Side-chain swaps in a minibinder against a YCII-related protein

The target was a YCII-related domain-containing protein from Lactobacillales.

Target sequence: MYLINVSIKEKFSNQSATERLKQHQHWFGKYFDEGKFLMVGPSKTHELSGVILAQVESREELDQILSEDVYFPNGAIYEVNEYVLSRISKDITLFEGK

Starting binder sequence: GREALERAIEETKELFRRTVRNFYEQVGEGEPPSPEELETPDDMERALAKMLAIERARAEGSPEEAERVARQLRRALLGYLRRFLELLAELEAQ

This is the structural model for those sequences.
């Protein structure tokens, strides 16, 4: 399991930035629908930031998935940590959107 | 089948080319290769080496950040290159 903190570097709010954000949202939506991203969500603490929990077969597969994001490689910071999730609450889905 | 392999080859090349385009747009320096200059495995190896040199030579940000980006970029593009070579070999075996 990989936990990724994504921090988008650009701070502009023009048409091009809006289009890149739409592409970014389409990208993580695609991988969520495919079951590669198990959780995605915006940070409430840091602007233009979010978290991804990914279940993929290797770090190489993860880096290929990240490379499909419009901000890759220099438009965002991708901080990747690999975890073993020792416990997952059966109630976790009750808090979607919270 | 053969048509599916040819489609997968073109998709893999296009993913490589898109990452190259994004890199040069984001760093704002160096001369991006044209898509025609990114056709063969040798073209792709040379392009990757140039991008890694640019990333490591940049004065922006920390050396640690530059090296993190270089590793992520290298892994992604070598993955595409490896897949490209595998698909070419499979196509030749048809």
């Amino acid at each position: 399991m990989y936990l990724i903190n994504v921090s988008i570097k650009e701070k502009f709010s023009n048409q091009s930035a809006t289009e890149r954000l739409k592409q970014h949202q389409h990208w993580f939506g695609k991988y969520f629908d495919e079951g590669k991203f198990l959780m995605v969500g915006p940070s409430k603490t840091h602007e233009l930031s979010g978290v991804i929990l990914a279940q993929v077969e290797s770090r190489e597969e993860l880096d290929q998935i990240l490379s499909e994001d419009v901000y890759f490689p220099n438009g965002a910071i991708y901080e990747v940590n690999e975890y073993v999730l020792s416990r997952i609450s059966k109630d976790i889905t009750l808090f979607e959107g919270k | 089948g053969r048509e599916a392999l040819e489609r997968a080859i073109e998709e893999t090349k296009e993913l490589f080319r898109r990452t190259v385009r994004n890199f040069y747009e984001q760093v704002g320096e160096g001369e991006p290769p044209s898509p025609e200059e990114l056709e063969t495995p040798d073209d792709m190896e040379r392009a990757l080496a140039k991008m890694l040199a640019i990333e490591r030579a940049r004065a922006e940000g920390s050396p640690e950040e530059a090296e993190r980006v270089a590793r992520q970029l290298r892994r992604a593009l070598l993955g595409y290159l490896r897949r490209f070579l595998e698909l070419l070999a499979e196509l030749e075996a048809q």

Each effect described here rests on how an interface was rated in a predicted structure, so structures and outcomes alike were computed rather than measured.

The first step made four swaps in the binder, Arg18Lys/Arg68Leu/Arg75Trp/Gly79Leu. Arg18 and Gly79 had hydrogen-bonded to target Glu68 and Gln64, respectively, Arg75 had formed a salt bridge with target Asp63, and Arg68 had only grazed the surface. Predicted affinity decreased, and the starting design remained the incumbent. The tryptophan and the leucine at 79 both found contacts around target Asp63, but the binder shifted, and its Gln26 lost hydrogen bonds to the backbone of target residues 70 to 72. The added bulk may have displaced it.

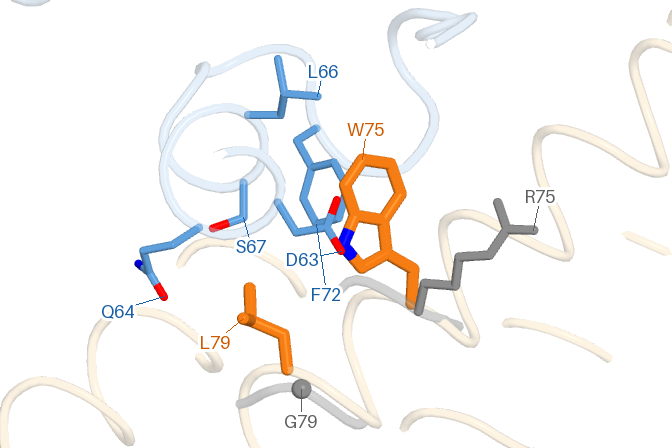
Arg75Trp and Gly79Leu near target Asp63, Gln64 and Phe72, with the old binder laid onto the new pose, old side chains in gray, new ones in orange and target residues in blue. Throughout, dashed lines are the polar contacts of just the one model drawn; the text goes by what most predictions agree on, which may be fewer bonds.

Next came Arg18Lys/Phe23Met/Gln26Asn/Val69Leu. Besides the Arg18 bond, this involved Phe23 and Val69, which rested on target Pro73, and Gln26, which bonded to the backbone of the surrounding loop. The result was a large decrease in predicted affinity. Lys18 hardly reached target Glu68, Leu69 lay against target Asn74 instead of Pro73, and Asn26 kept only part of the backbone bonding. A poorer fit to the loop was a plausible cause, though no single swap could be blamed.

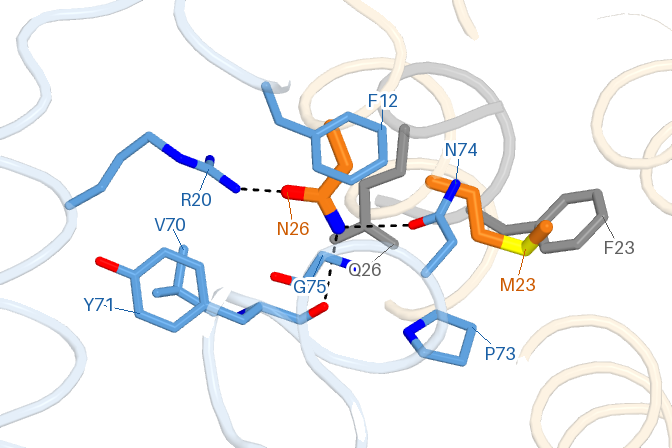
Gln26Asn and Phe23Met beside target Tyr71, Pro73 and Asn74.

Gln72Asn shortened a side chain in the binder's third helix that lay on target Phe72 and bonded to the backbone of target Tyr78. Predicted affinity held about level, and the swap was not kept. Asparagine preserved both interactions, suggesting that either amide could serve here.

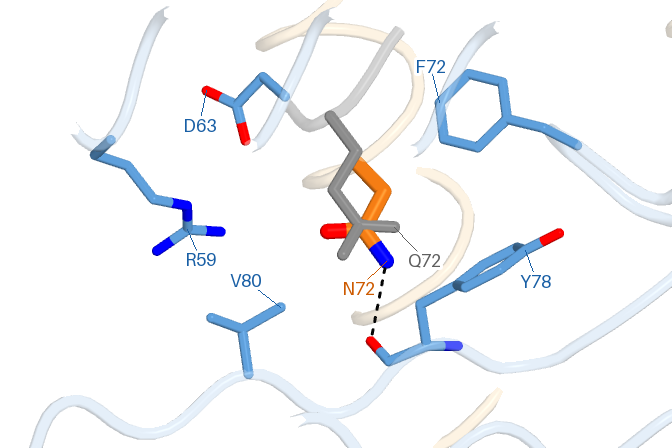
Gln72Asn with target Phe72 and Tyr78.

In Arg58Gln/Glu65Asn/Arg75Tyr/Ala76Leu, the outgoing Arg58 had brushed target Asn74, Glu65 had lain on target Ile77, and Arg75 and Ala76 had met target Asp63, with the alanine also touching target Phe72. Predicted affinity decreased sharply. Tyr75 rested on target Arg59 and offered no salt bridge, while Leu76 extended to target Ser67. Binder residues 79 and 80 lost their hydrogen bonds to target Gln64, perhaps because the larger leucine held the helix away.

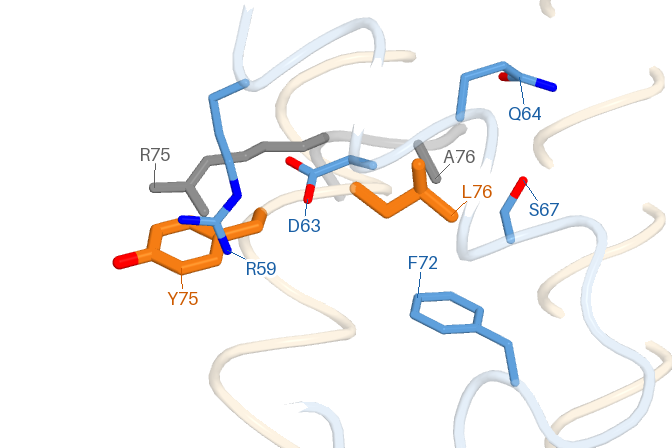
Ala76Leu and Arg75Tyr near target Arg59, Asp63, Ser67 and Phe72.

Ser34Thr/Ala53Leu/Gly79Arg/Tyr80Ala changed two residues with no steady target contact and two at the interface. Gly79 had bonded to target Gln64, and Tyr80 had both packed against and bonded to target Gln64 and Ser67. A large decrease in predicted affinity followed. Arg79 reached target Glu60 and Gln64, but Ala80 made no lasting contact. Losing the tyrosine's ring and hydroxyl was a likely contributor.

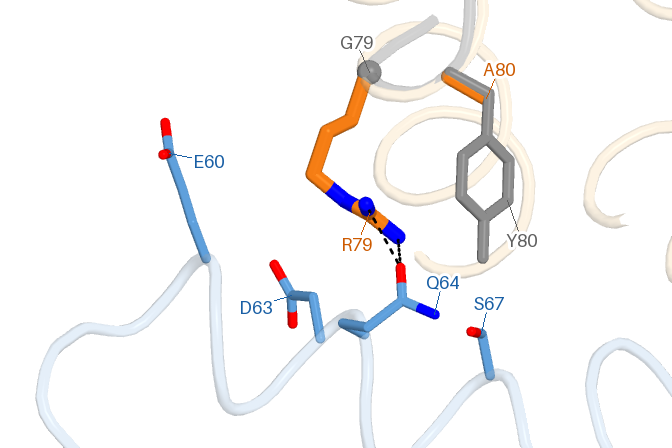
Gly79Arg and Tyr80Ala near target Glu60, Gln64 and Ser67, with the old binder laid onto the new pose.

The following step was Leu15Val/Thr19Ile/Gln26Gly/Tyr80Arg. Leu15 had leaned on target Glu68 and Thr19 on target Phe72, while Gln26 held the loop backbone and Tyr80 covered target Gln64 and Ser67. This combination decreased predicted affinity. Ile19 added contact with target Ser67, and Arg80 traded the tyrosine's packing for a salt bridge to target Glu68. Val15 fell out of contact, however, and Gly26 had no side chain to bond with the loop, losses that probably outweighed any gain.

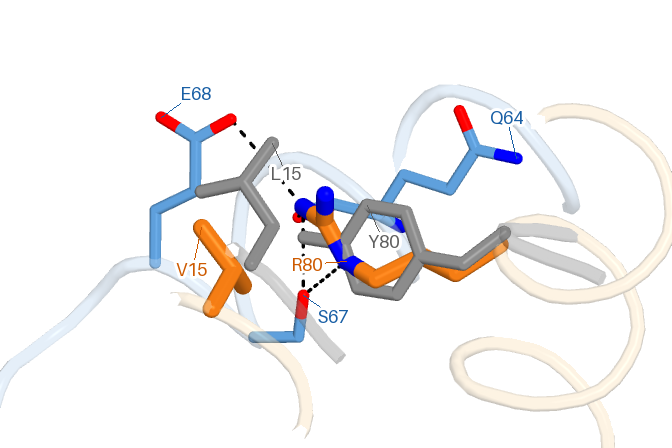
Tyr80Arg and Leu15Val beside target Gln64, Ser67 and Glu68.

Val27Ile enlarged a residue in the binder's first helix that only skimmed target Asn74. Predicted affinity increased, and this design became the incumbent. Isoleucine touched the target just as lightly, so the contacts did not explain the gain. Its greater preference for helices might have steadied the segment carrying Gln26.

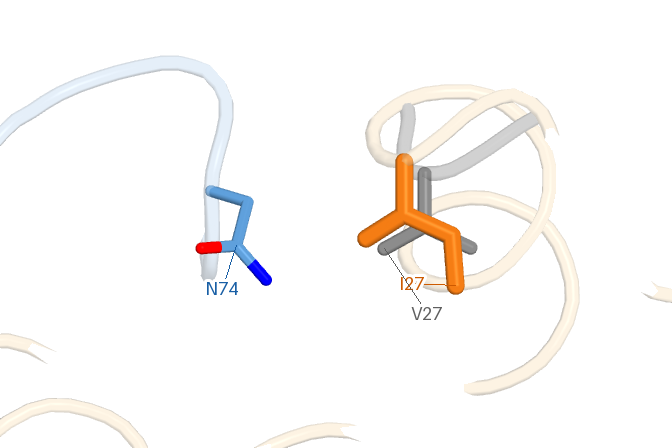
Val27Ile near target Asn74.

Gln72Asn was then tried on the new incumbent, where the glutamine still met target Phe72 and Tyr78. This time predicted affinity decreased, and the glutamine stayed. Asparagine again kept the local contacts, but salt bridges from binder Glu65 to target Lys9 and from binder Arg75 to target Asp63 disappeared. The latter had also gone in the earlier, neutral attempt, so the effect seemed to depend on the wider setting.

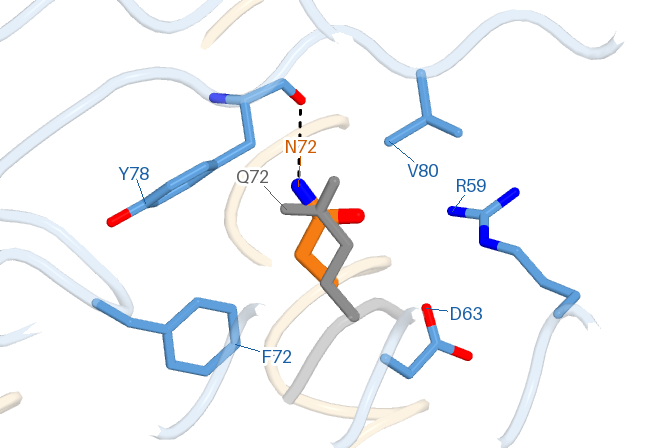
Gln72Asn with target Arg59, Asp63, Phe72 and Tyr78.

Thr19Val replaced a hydroxyl with a methyl group on a first-helix residue lying against target Phe72. An increase in predicted affinity carried the swap into the incumbent. Valine kept that contact and added one with target Ser67. Similar in shape to threonine, it probably suited the aromatic ring better because it had no polar group to bury. Isoleucine had made the same contacts earlier, but alongside swaps that could have masked a benefit.

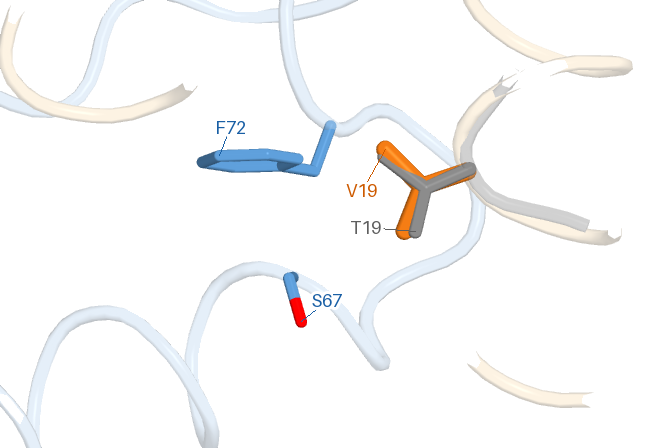
Thr19Val against target Ser67 and Phe72.

Glu45Ala removed a charge from the binder's second helix, at a position with no steady target contact. Predicted affinity was essentially unchanged, and the incumbent stood. The alanine was also clear of the target, which probably explained the indifference.

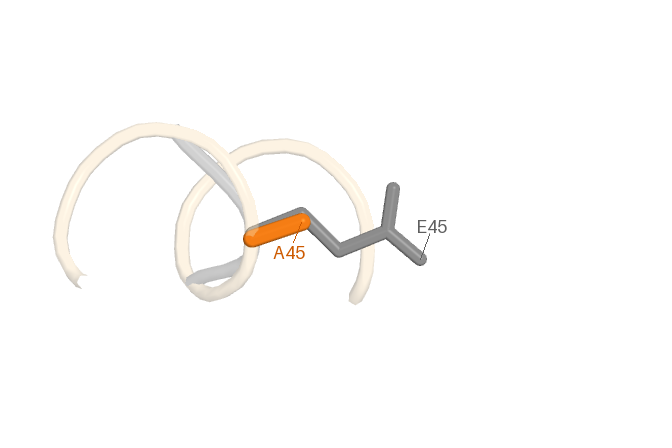
Glu45Ala, with no target residue near enough to draw.

Glu11Arg reversed a charge in the first helix, where the glutamate had no regular partner on the target. It left predicted affinity about where it had been and was not adopted. Despite its length, the arginine found no partner either.

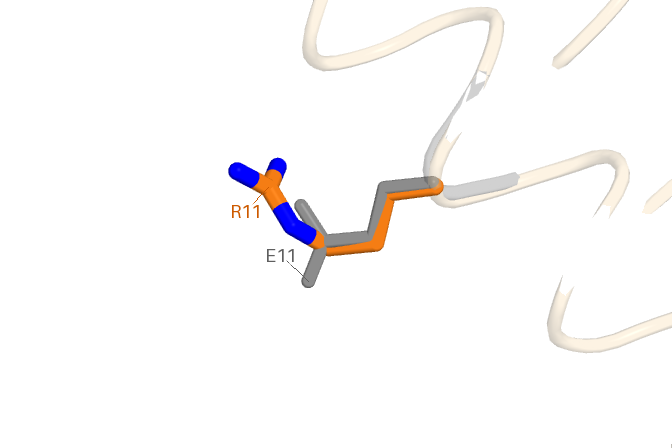
Glu11Arg, with no target residue within drawing range.

The next step combined Glu55Ile/Arg68Leu/Gln72Asn/Leu77Met. Glu55 had hydrogen-bonded to target Asn74, Arg68 had grazed target Ile77 and Tyr78, Gln72 had met target Phe72 and Tyr78, and Leu77 had made no steady contact. Predicted affinity increased, and all four swaps entered the incumbent. Ile55 gave up the hydrogen bond, while the other three behaved much like their predecessors. Elsewhere, binder Val19 moved from target Ser67 toward Pro73, binder Val69 moved from target Pro73 to Asn74, and binder Asn22 bonded to the backbone of target Phe72. The loop may have settled into a better fit, but no one swap could take the credit, particularly as Gln72Asn had never helped alone.

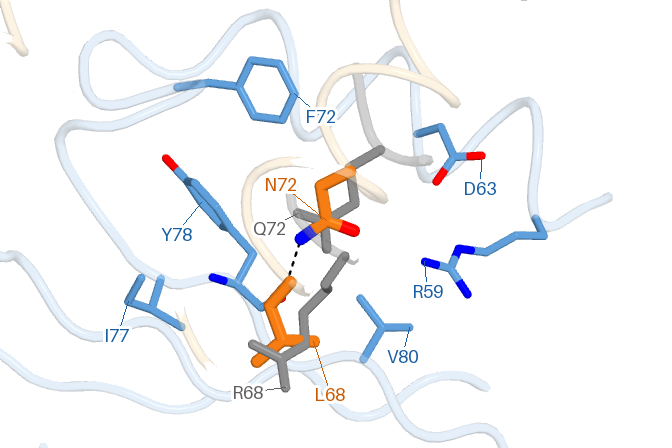
Gln72Asn and Arg68Leu near target Phe72, Ile77 and Tyr78.

Leu73Trp put a large ring system where a third-helix leucine had rested on target Pro73. Predicted affinity decreased steeply, so the leucine was retained. Tryptophan touched both Phe72 and Pro73 of the target, but binder Val69 lost its contact with target Asn74. The space was probably too tight for the larger side chain.

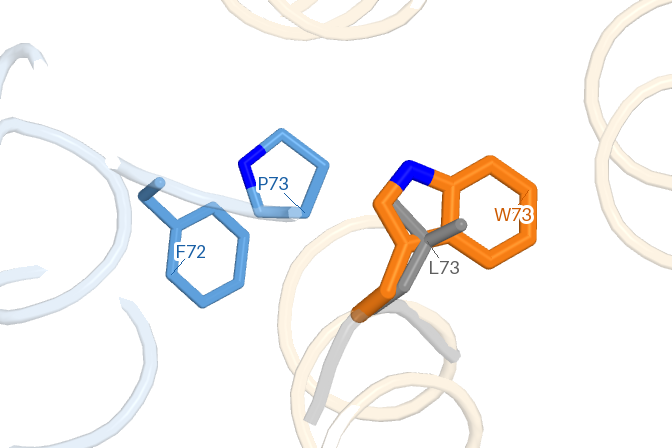
Leu73Trp against target Phe72 and Pro73.

Asn72Phe replaced the amide that lay on target Phe72 and bonded to the backbone of target Tyr78. It brought a large decrease in predicted affinity. The new ring packed against both aromatic residues but could not supply the hydrogen bond, and binder Asn22 lost its bond to target Phe72. Glutamine and asparagine had both satisfied the Tyr78 backbone, which suggested that this site needed a polar partner despite its aromatic surroundings.

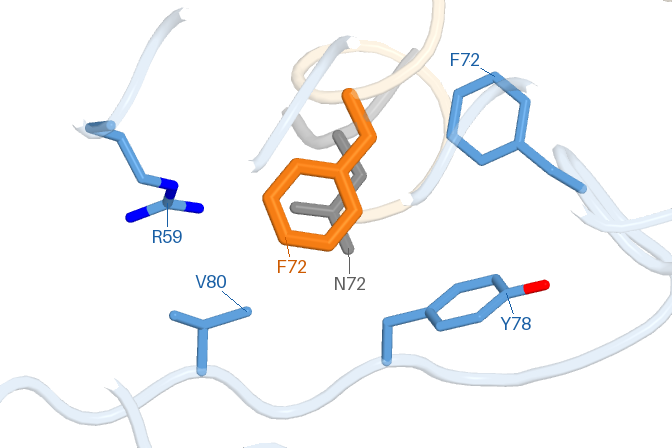
Asn72Phe beside target Phe72 and Tyr78.

Gln26Ile/Ile27His/Glu65Leu/Asn72Asp altered both of the binder's amides at 26 and 72, which bonded to target backbone, along with residues that skimmed target Asn74 and rested on target Ile77. Predicted affinity decreased by a wide margin. His27 and Leu65 kept similar contacts, but Ile26 could only pack against the loop, and Asp72 lost the bond to target Tyr78. Neither isoleucine nor charged aspartate has a side-chain hydrogen bond donor, a likely explanation, though the effects were not separated.

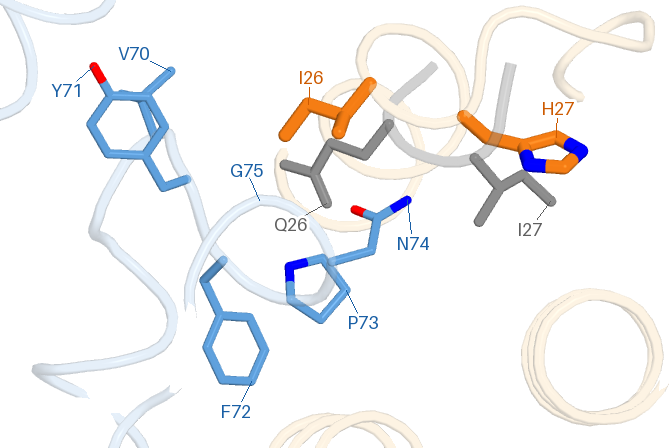
Gln26Ile and Ile27His along the target loop from Val70 to Gly75.

Gln26Asn was next made by itself. In the incumbent, the glutamine bonded to the backbone of target Val70, Tyr71, Phe72, Asn74 and Gly75. The swap decreased predicted affinity. Asparagine bonded to target Arg20 and Asn74 instead, and, being one carbon shorter, apparently could not reach the same position within the loop.

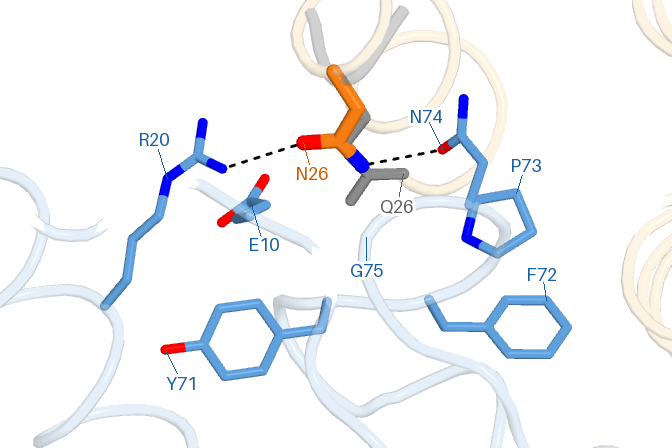
Gln26Asn near target Arg20, Tyr71, Asn74 and Gly75.

Gln26Leu exchanged that same loop-bonding amide for a hydrocarbon of similar size. Again predicted affinity decreased, and the incumbent kept its glutamine. Leucine lay against target Tyr71, Asn74 and Gly75 without hydrogen-bonding to them. Taken with the asparagine result, this implied that the position needed both reach and polarity.

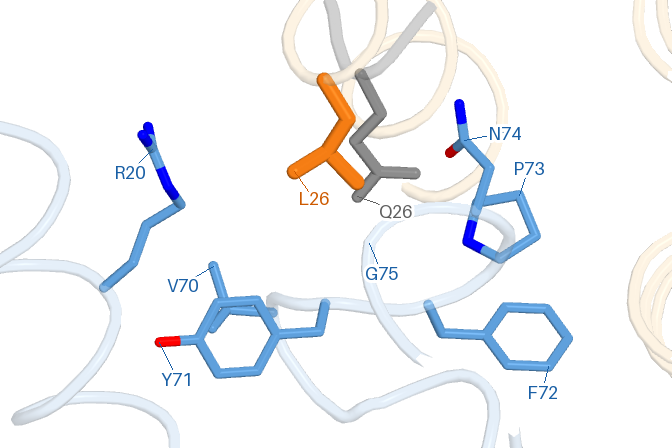
Gln26Leu against target Tyr71, Asn74 and Gly75.

Glu60Gln neutralized a binder loop residue that formed a salt bridge with target Lys9. Predicted affinity scarcely moved, and the swap was set aside. The glutamine made no steady contact, so the bridge had apparently been worth little, as is common for charge pairs exposed to water.

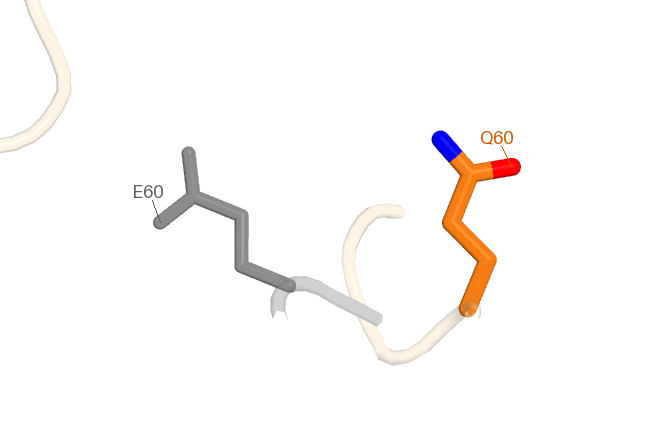
Glu60Gln, with the old binder laid onto the new pose and no target residue close enough to draw.

Arg83Lys kept the positive charge at a third-helix position that had no steady hold on the target. There was no appreciable change in predicted affinity, and the incumbent remained. Lysine likewise made no lasting contact.

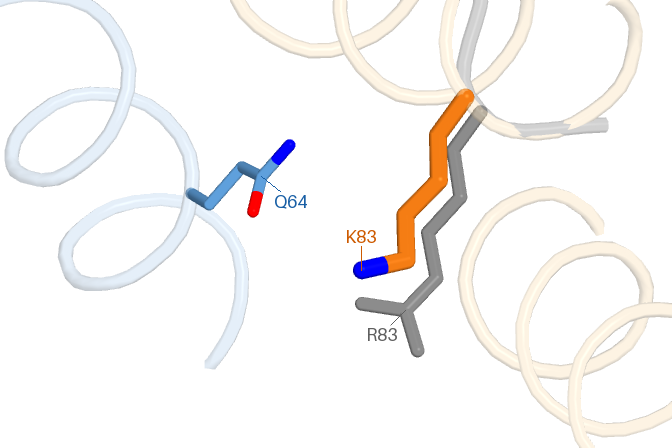
Arg83Lys near target Gln64.

The best design overall carried Thr19Val/Val27Ile/Glu55Ile/Arg68Leu/Gln72Asn/Leu77Met. Its interface was modelled with confidence, and its predicted affinity showed a large increase over the start.

Final binder sequence: GREALERAIEETKELFRRVVRNFYEQIGEGEPPSPEELETPDDMERALAKMLAIIRARAEGSPEEAELVARNLRRAMLGYLRRFLELLAELEAQ

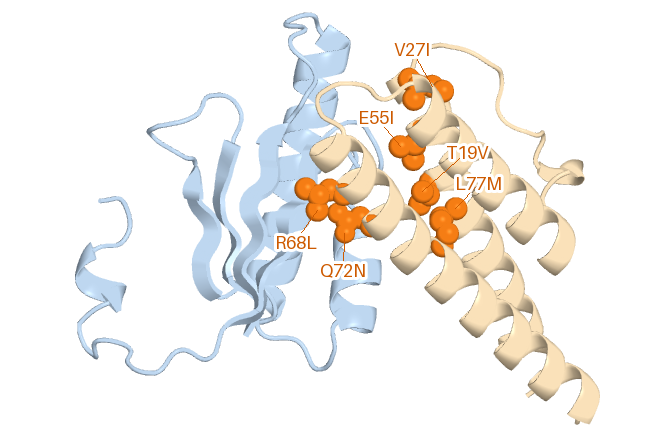
The final complex, with the target in pale blue, the binder in pale orange and side chains that differ from the start as orange spheres.

The predictions favored a binder that gripped the target's Val70 to Gly75 loop with amides and modestly sized hydrophobic groups. The clearest preferences were for glutamine at binder position 26, long enough to bond to the loop backbone, and an amide at 72 for the backbone of target Tyr78. Valine at 19 and leucine at 73 suited target Phe72 and Pro73, and isoleucine was preferred to valine at 27. Binder Arg18, Phe23, Arg75, Ala76 and Tyr80 also carried contacts, with the tyrosine covering target Gln64 and Ser67, but the case for keeping them rested on combined swaps.

Changes to charged residues outside the interface or at its edge, at binder positions 11, 45, 60 and 83, made little predicted difference alone. What the predictions disfavored was shortening Gln26, trading either amide at 26 or 72 for a hydrophobic side chain, and placing a bulky aromatic group at 72 or 73, even where it touched more of the target.